The target was the YopX protein.

Target sequence: MREILFKAKRTDNGEWVEGYHAFIDGVHYIYTGKSRSGGLYVVAERFDVDPSTLCQYTGLTDKNGKKIWENDIIGFLDVRQYDNGYAEHYCIGQVVWDEETVSFQVTERLSCESYEALDGECEVIGNIFDNPELLGGGTDDPD

Starting nanobody (VHH), numbered sequentially along the chain: EVQLVESGGGVVQPGGSLRLSCVASRIDFSSAIMAWYRQTPGNQRDWLATITTEGSEVYADSVKGRFTVSRDNAKNTVYLQMNSLRPEDTALYYCRDLVTDYWGQGTLVTVSS

Predicted structure:
């Protein structure tokens, strides 16, 4: 059974926490699935999280067994067939939810094309929150 | 702006070895994903190898087992060690920063007797 998981950064220390998302009375939480005992009562462990960092688990793992999350940045090979051979291109892309295919897809950094790169041969190399430099390290002003 | 300078190209006999270097400036090199390409006249640039920030190496089929990419973050340098060179390896060799999409000027490798 594929587990429905989220991760997000805790508001108190900025560290990632993984688990189950809830929105309660205006606050976003991740519940870890663990409990804490306080004498006679058991309390579900949870953390306040920054909703702008909320990422859904794709249900897939990379070539090293690492979970692939929404907004991860992955490296992958794009192999294209031609009449007389093939060409290999190493690409870097962001994992996004694609409304047209109703699936997680990879948008390559230098183009808007979607790729089927979530095949177990890709490698997670970062994410847009921890590794903003991977979106363009020499970022200039637009235009 | 990012500047990439390749060196180490030259003339070598078939079966020989050559080590290319690419020195990067004005970048956070430890966060760079560096790649090597080559180009023959009239053709597109061919991807050869990539080395990630964490040191993972990926190779094109045509060079796997003969070429080795490596990096030295202290020197802002990526290397391409080319062994068992063949005449078809004759090309202009480029390094590229995949994150910023900057290219070097290239260094010429000629494999001939």
């Amino acid at each position: 059974m594929r587990e429905i998981l989220f991760k997000a950064k805790r508001t108190d220390n900025g560290e990632w926490v993984e688990g189950y998302h809830a929105f309660i009375d205006g606050v976003h939480y991740i519940y870890t699935g663990k409990s804490r005992s306080g004498g006679l009562y058991v309390v579900a462990e949870r953390f306040d999280v920054d909703p702008s960092t909320l990422c859904q688990y794709t249900g897939l793992t990379d070539k090293n067994g690492k979970k692939i999350w929404e907004n991860d940045i992955i490296g992958f090979l794009d192999v294209r067939q031609y009449d007389n051979g093939y060409a290999e291109h190493y690409c870097i892309g962001q994992v996004v939810w694609d409304e047209e295919t109703v699936s997680f897809q990879v948008t390559e950094r230098l183009s808007c094309e979607s790729y089927e790169a979530l095949d177990g041969e890709c490698e997670v190399i970062g994410n847009i929150f921890d590794n903003p430099e991977l979106l363009g390290g020499g970022t200039d002003d637009p235009d | 702006e990012v500047q990439l300078v390749e060196s180490g190209g030259g003339v070598v006999q078939p079966g020989g070895s050559l080590r290319l270097s690419c020195v990067a400036s004005r970048i956070d090199f430890s966060s760079a994903i560096m790649a090597w390409y080559r180009q023959t006249p009239g053709n597109q640039r061919d991807w050869l190898a990539t080395i990630t920030t964490e040191g993972s190496e990926v190779y094109a089929d045509s060079v796997k087992g003969r070429f080795t990419v490596s990096r030295d973050n202290a020197k802002n340098t990526v290397y391409l060690q080319m062994n068992s060179l063949r005449p078809e390896d004759t090309a202009l060799y480029y390094c590229r920063d995949l994150v910023t999409d900057y290219w070097g000027q290239g260094t010429l490798v000629t494999v001939s007797s």

All structures and binding outcomes described here were computed, not measured.

The first candidate, Ser56Ile, replaced a CDR2 serine that hydrogen-bonded to target Glu123. Predicted binding went down, and the starting design remained the current lead. The variant could not be placed reliably on the target. A bulkier, nonpolar side chain was probably a poor substitute for a small hydroxyl beside a carboxylate.

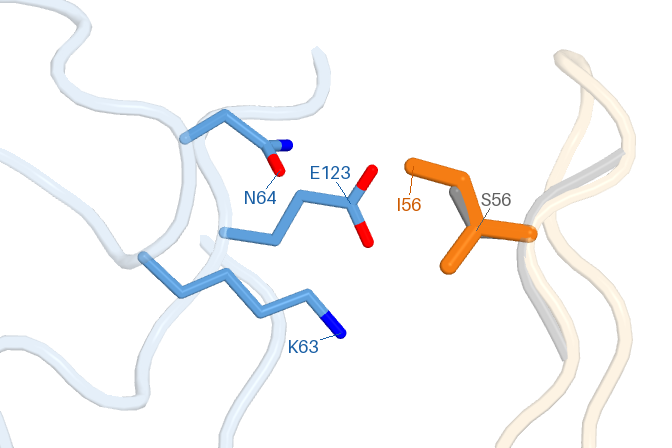
Ser56Ile overlaid on the earlier pose, with the old side chain in gray, the new one in orange and target Lys63, Asn64 and Glu123 in blue. Throughout, dashed lines are the polar contacts of just the one model drawn; the discussion ignores those that don't recur across predictions.

Glu54Lys reversed the charge of a CDR2 residue that grazed target Glu123. Modelled binding fell. No dependable binding geometry emerged, and the contacts did not explain why a positive charge near an acidic residue failed to help.

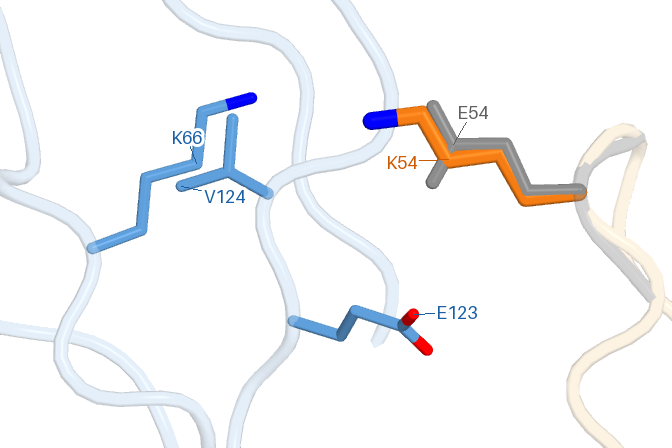
Glu54Lys overlaid on the earlier pose, with target Lys66, Glu123 and Val124.

Val99Tyr altered a CDR3 residue that rested against target Leu134 and made a backbone hydrogen bond to target Arg109. Binding was expected to decrease sharply relative to the current lead. The variant's placement was uncertain, but the aromatic ring may have been too large for the space valine occupied.

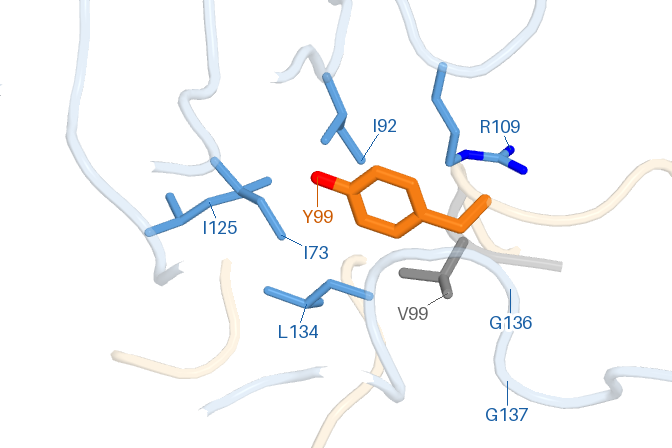
Val99Tyr overlaid on the earlier pose, with target residues including Ile92, Arg109, Ile125 and Leu134.

Glu54Gly removed the CDR2 side chain that lightly contacted target Glu123. The calculation suggested poorer binding and yielded no trustworthy pose. Since lysine and glycine both fared worse, glutamate may have supported the loop's conformation or the binder's charge balance.

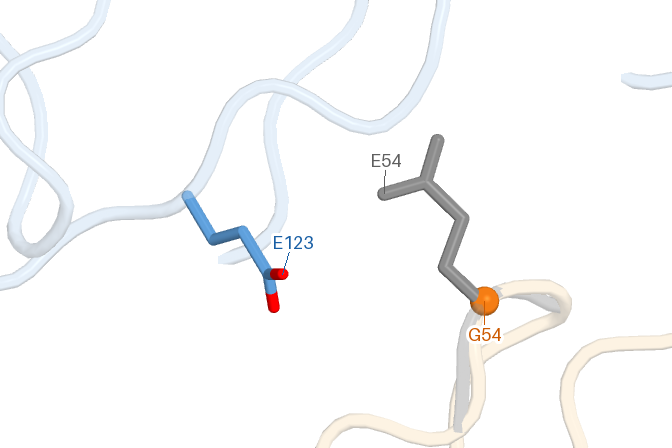
Glu54Gly, with target Glu123.

Glu57Thr changed a CDR2 residue that had no persistent target contact. The variant was predicted to bind more strongly and became the current lead. Thr57 only brushed target Lys63, too little to explain the gain. Removing a negative charge next to binder Ser56, the partner of target Glu123, may have helped.

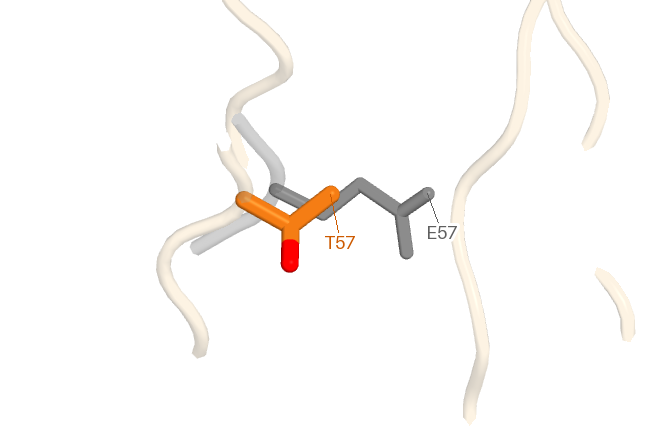
Glu57Thr, with no target residue close enough to be drawn.

Ser56Thr, made on the Glu57Thr background, added a methyl group to the residue that hydrogen-bonded to target Glu123. Incorporating it greatly reduced predicted affinity. No reliable complex was obtained. Because threonine retained a hydroxyl, the result suggested that the site tolerated little extra bulk.

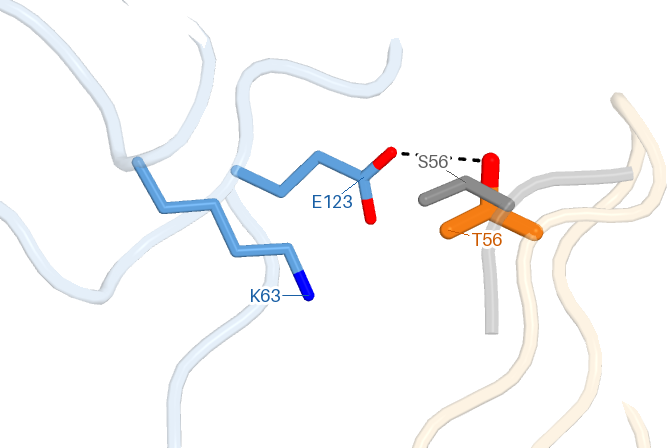
Ser56Thr, with target Lys63 and Glu123.

Ser56Arg put a long, cationic side chain in place of the serine bonded to target Glu123. Predicted binding went down steeply, and the binder's position could not be established. Arginine can pair with glutamate, but here its size probably outweighed the benefit of opposite charge.

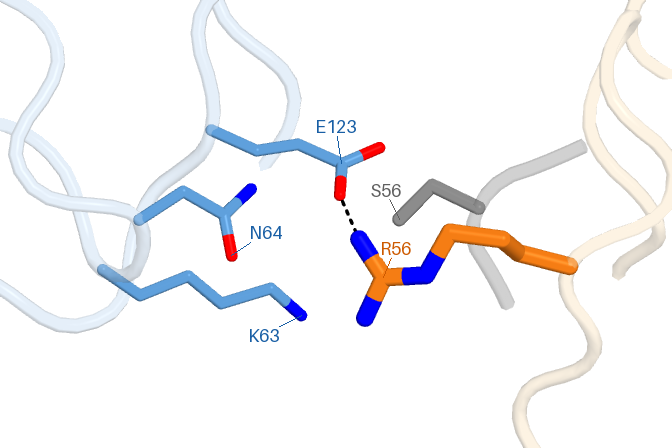
Ser56Arg, with target Lys63, Asn64 and Glu123.

Ser31Lys lengthened a CDR1 residue that made no consistent contact with the target. Modelled binding rose, and Ser31Lys+Glu57Thr became the current lead. Lys31 just reached target Glu133. With so little direct contact, attraction between the opposite charges was a more plausible cause than packing.

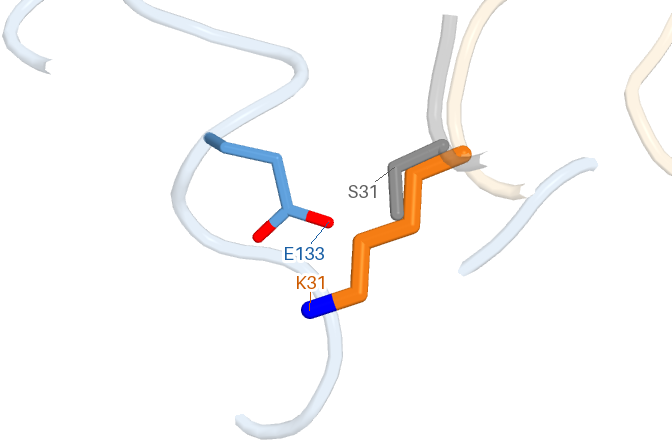
Ser31Lys, with target Glu133.

Ser56Tyr exchanged the small hydrogen-bond partner of target Glu123 for a phenol. Binding was expected to drop far below that of the current lead. Tyr56 lay against target Asn64 and Glu123, but the hydrogen bond was gone. The ring apparently could not reproduce the close polar fit of serine.

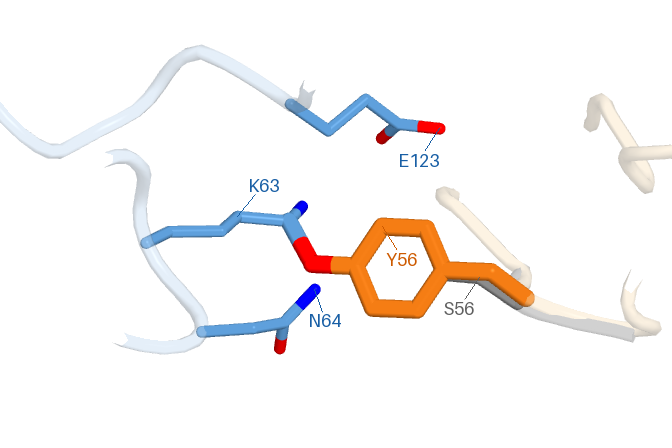
Ser56Tyr, with target Lys63, Asn64 and Glu123.

Ile33Met changed a CDR1 residue in contact with target Leu134. The calculation suggested essentially unchanged binding, and the edit was not carried forward. Met33 kept that contact and also reached target Tyr90, Ile92 and Ile125. The cost of ordering a more flexible side chain may have offset the wider hydrophobic coverage.

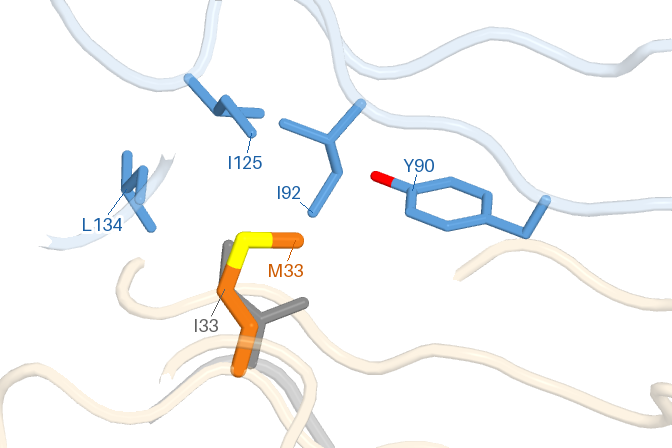
Ile33Met, with target Tyr90, Ile92, Ile125 and Leu134.

Ser56Asn substituted an amide for the hydroxyl that bonded to target Glu123. The variant was predicted to bind much more weakly than the current lead. Asn56 still hydrogen-bonded to Glu123, so the contacts did not account for the loss. Serine's small size or exact bonding geometry seemed to matter beyond the bond itself.

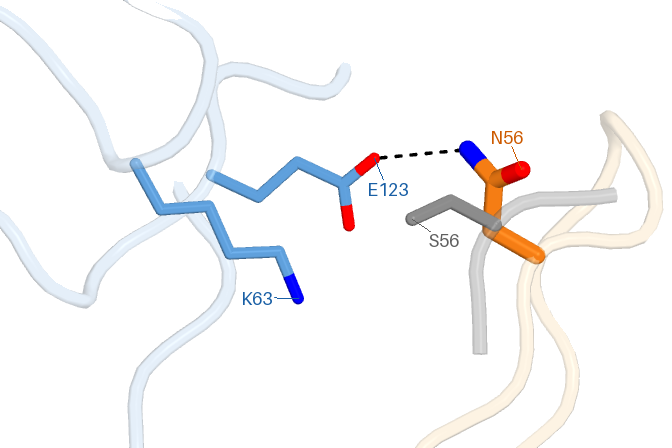
Ser56Asn, with target Lys63 and Glu123.

Thr52Tyr enlarged a CDR2 residue in marginal contact with target Tyr90, Glu123 and Ile125. Incorporating it strongly reduced computed affinity. The binder adopted a different pose, in which Tyr52 met target Arg109 and Leu134 and hydrogen-bonded to the backbone of target Glu133 and Gly136. The ring probably did not fit the original arrangement, and its new contacts did not appear to compensate.

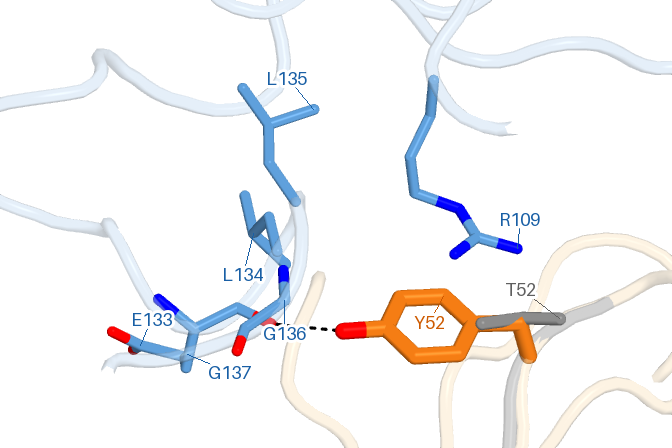
Thr52Tyr, with the old binder overlaid on the new pose and target residues including Arg109, Glu133, Leu134 and Gly136.

Lys31His replaced the CDR1 lysine that grazed target Glu133. Predicted binding went down markedly, so lysine was retained. His31 had no lasting target contact. Histidine, shorter and mostly uncharged at neutral pH, presumably lost the attraction to Glu133, although so light a contact did not fully explain the size of the drop.

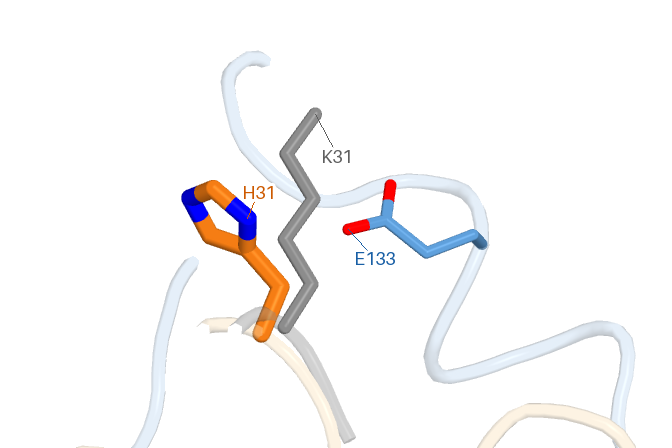
Lys31His, with target Glu133.

Thr52Val swapped a hydroxyl for a methyl group on the residue that skimmed target Tyr90, Glu123 and Ile125. Modelled binding declined. Val52 settled against target Ile125 and binder Ile33 gained contact with target Ile92, but binder Leu98 lost its backbone hydrogen bond to target Arg109. The added nonpolar contact may have disturbed the seating of CDR3.

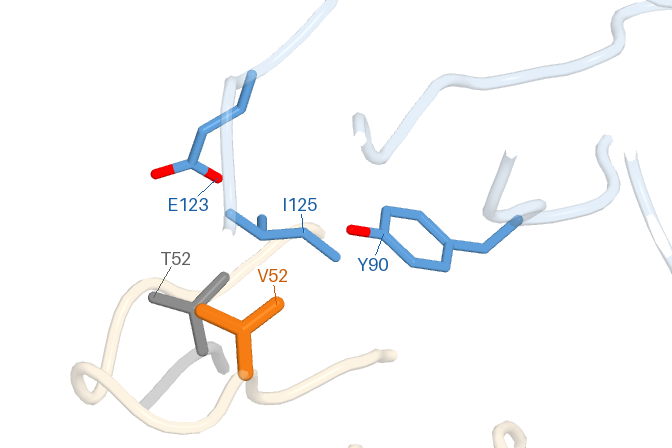
Thr52Val, with target Tyr90, Glu123 and Ile125.

Leu98Trp enlarged the CDR3 residue that sat against target Tyr90 and Ile92 and made a backbone hydrogen bond to target Arg109. Binding was expected to decrease greatly relative to the current lead. No credible placement was found, and the indole was probably too large for a site that suited leucine.

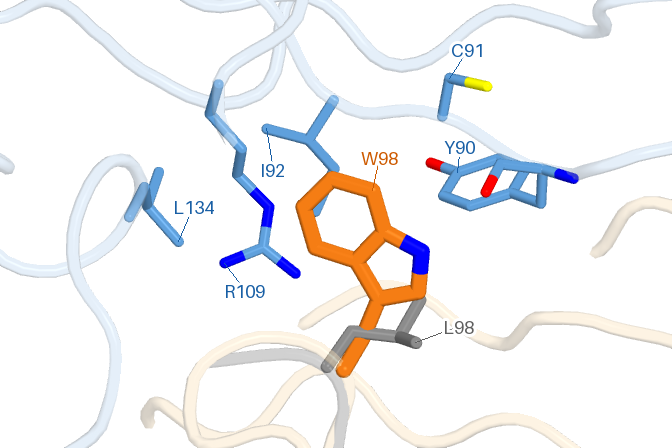
Leu98Trp overlaid on the earlier pose, with target Tyr90, Cys91, Ile92, Arg109 and Leu134.

Ser56Arg was tried again, now with binder Lys31 present, replacing the serine bonded to target Glu123. The calculation suggested far poorer binding and left the pose unresolved. The same result on two backgrounds pointed to a local constraint, most likely size.

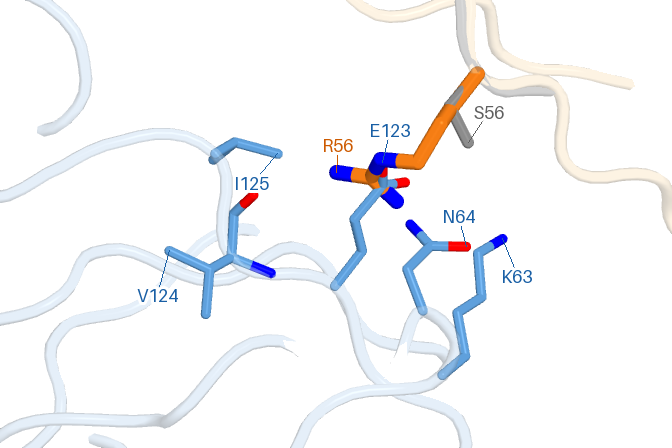
Ser56Arg overlaid on the earlier pose, with target Lys63, Asn64, Glu123, Val124 and Ile125.

Leu98Ile moved the branch point of the CDR3 residue that engaged target Tyr90, Ile92 and Arg109. The variant was predicted to bind more weakly than the current lead. Ile98 still contacted Tyr90 and Ile92, but the backbone hydrogen bond to Arg109 disappeared and the pose shifted. Binder Tyr37 gained contact with target His89 and hydrogen-bonded to it and to the backbone of target Tyr90. Meanwhile, binder Val58 left target Leu77, and binder Asp61 lost both its hydrogen bond and its packing with target Tyr86. Branching nearer the backbone may have displaced CDR3 enough to rearrange distant contacts.

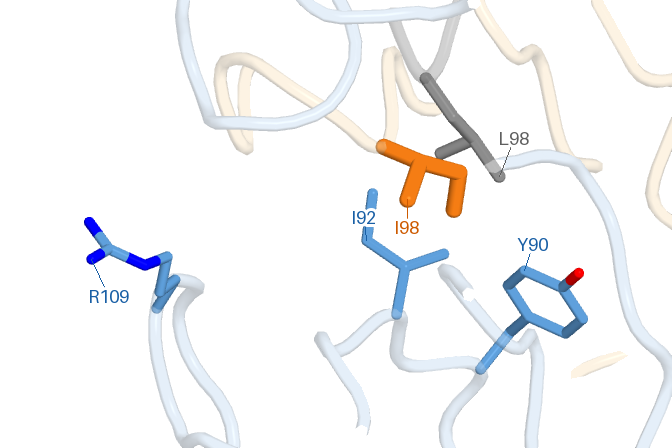
Leu98Ile, with target Tyr90, Ile92 and Arg109.

The best design overall was Ser31Lys+Glu57Thr. It was predicted to bind far better than the starting nanobody, and its interface was modelled with moderate confidence.

Final sequence: EVQLVESGGGVVQPGGSLRLSCVASRIDFSKAIMAWYRQTPGNQRDWLATITTEGSTVYADSVKGRFTVSRDNAKNTVYLQMNSLRPEDTALYYCRDLVTDYWGQGTLVTVSS

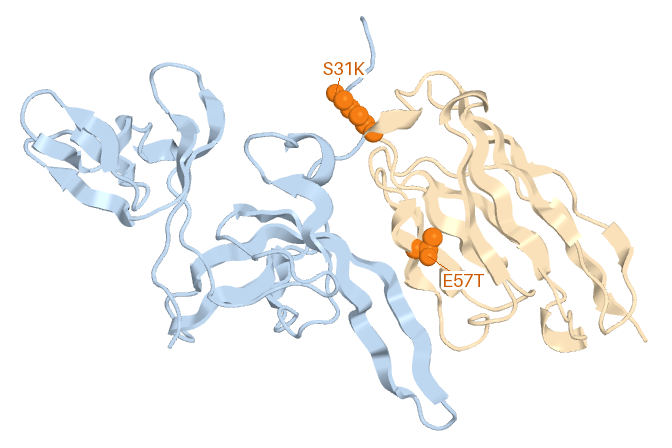
The whole final complex, with the target in pale blue, the binder in pale orange and the side chains from Ser31Lys+Glu57Thr as orange spheres.

The predictions favored a binder that covered the target's strand residues with hydrophobic side chains, several of them outside CDR3. Binder Trp47, in the framework, lay against target Leu77, Glu88 and Tyr90, while binder Thr50 met Tyr90 and binder Val58 met Leu77. Binder Asp61 contacted target Tyr86 and Glu88, with a hydrogen bond to the first and a backbone hydrogen bond to the second despite their like charge. These four positions were not varied, so their tolerance remained unknown.

Among the edited binder positions, the predictions favored serine at 56 as a small hydrogen-bond donor to target Glu123, and leucine at 98 for fitting target Tyr90 and Ile92 while keeping the backbone bond to target Arg109. They also favored a compact, polar threonine at 52, glutamate at 54 and valine over tyrosine at 99, where the final contact was with target Glu133. Position 33, against target Leu134, accepted isoleucine or methionine.

The predicted gains came at the rim of the interface, from binder Lys31 and Thr57, each of which shifted the binder's net charge in the positive direction. That preference did not extend to lysine at 54 or arginine at 56. The predictions disfavored every larger residue tried at 56, aromatic rings at 52, 98 and 99, and even similarly sized replacements at 52 and 98 that traded established hydrogen bonds for new contacts.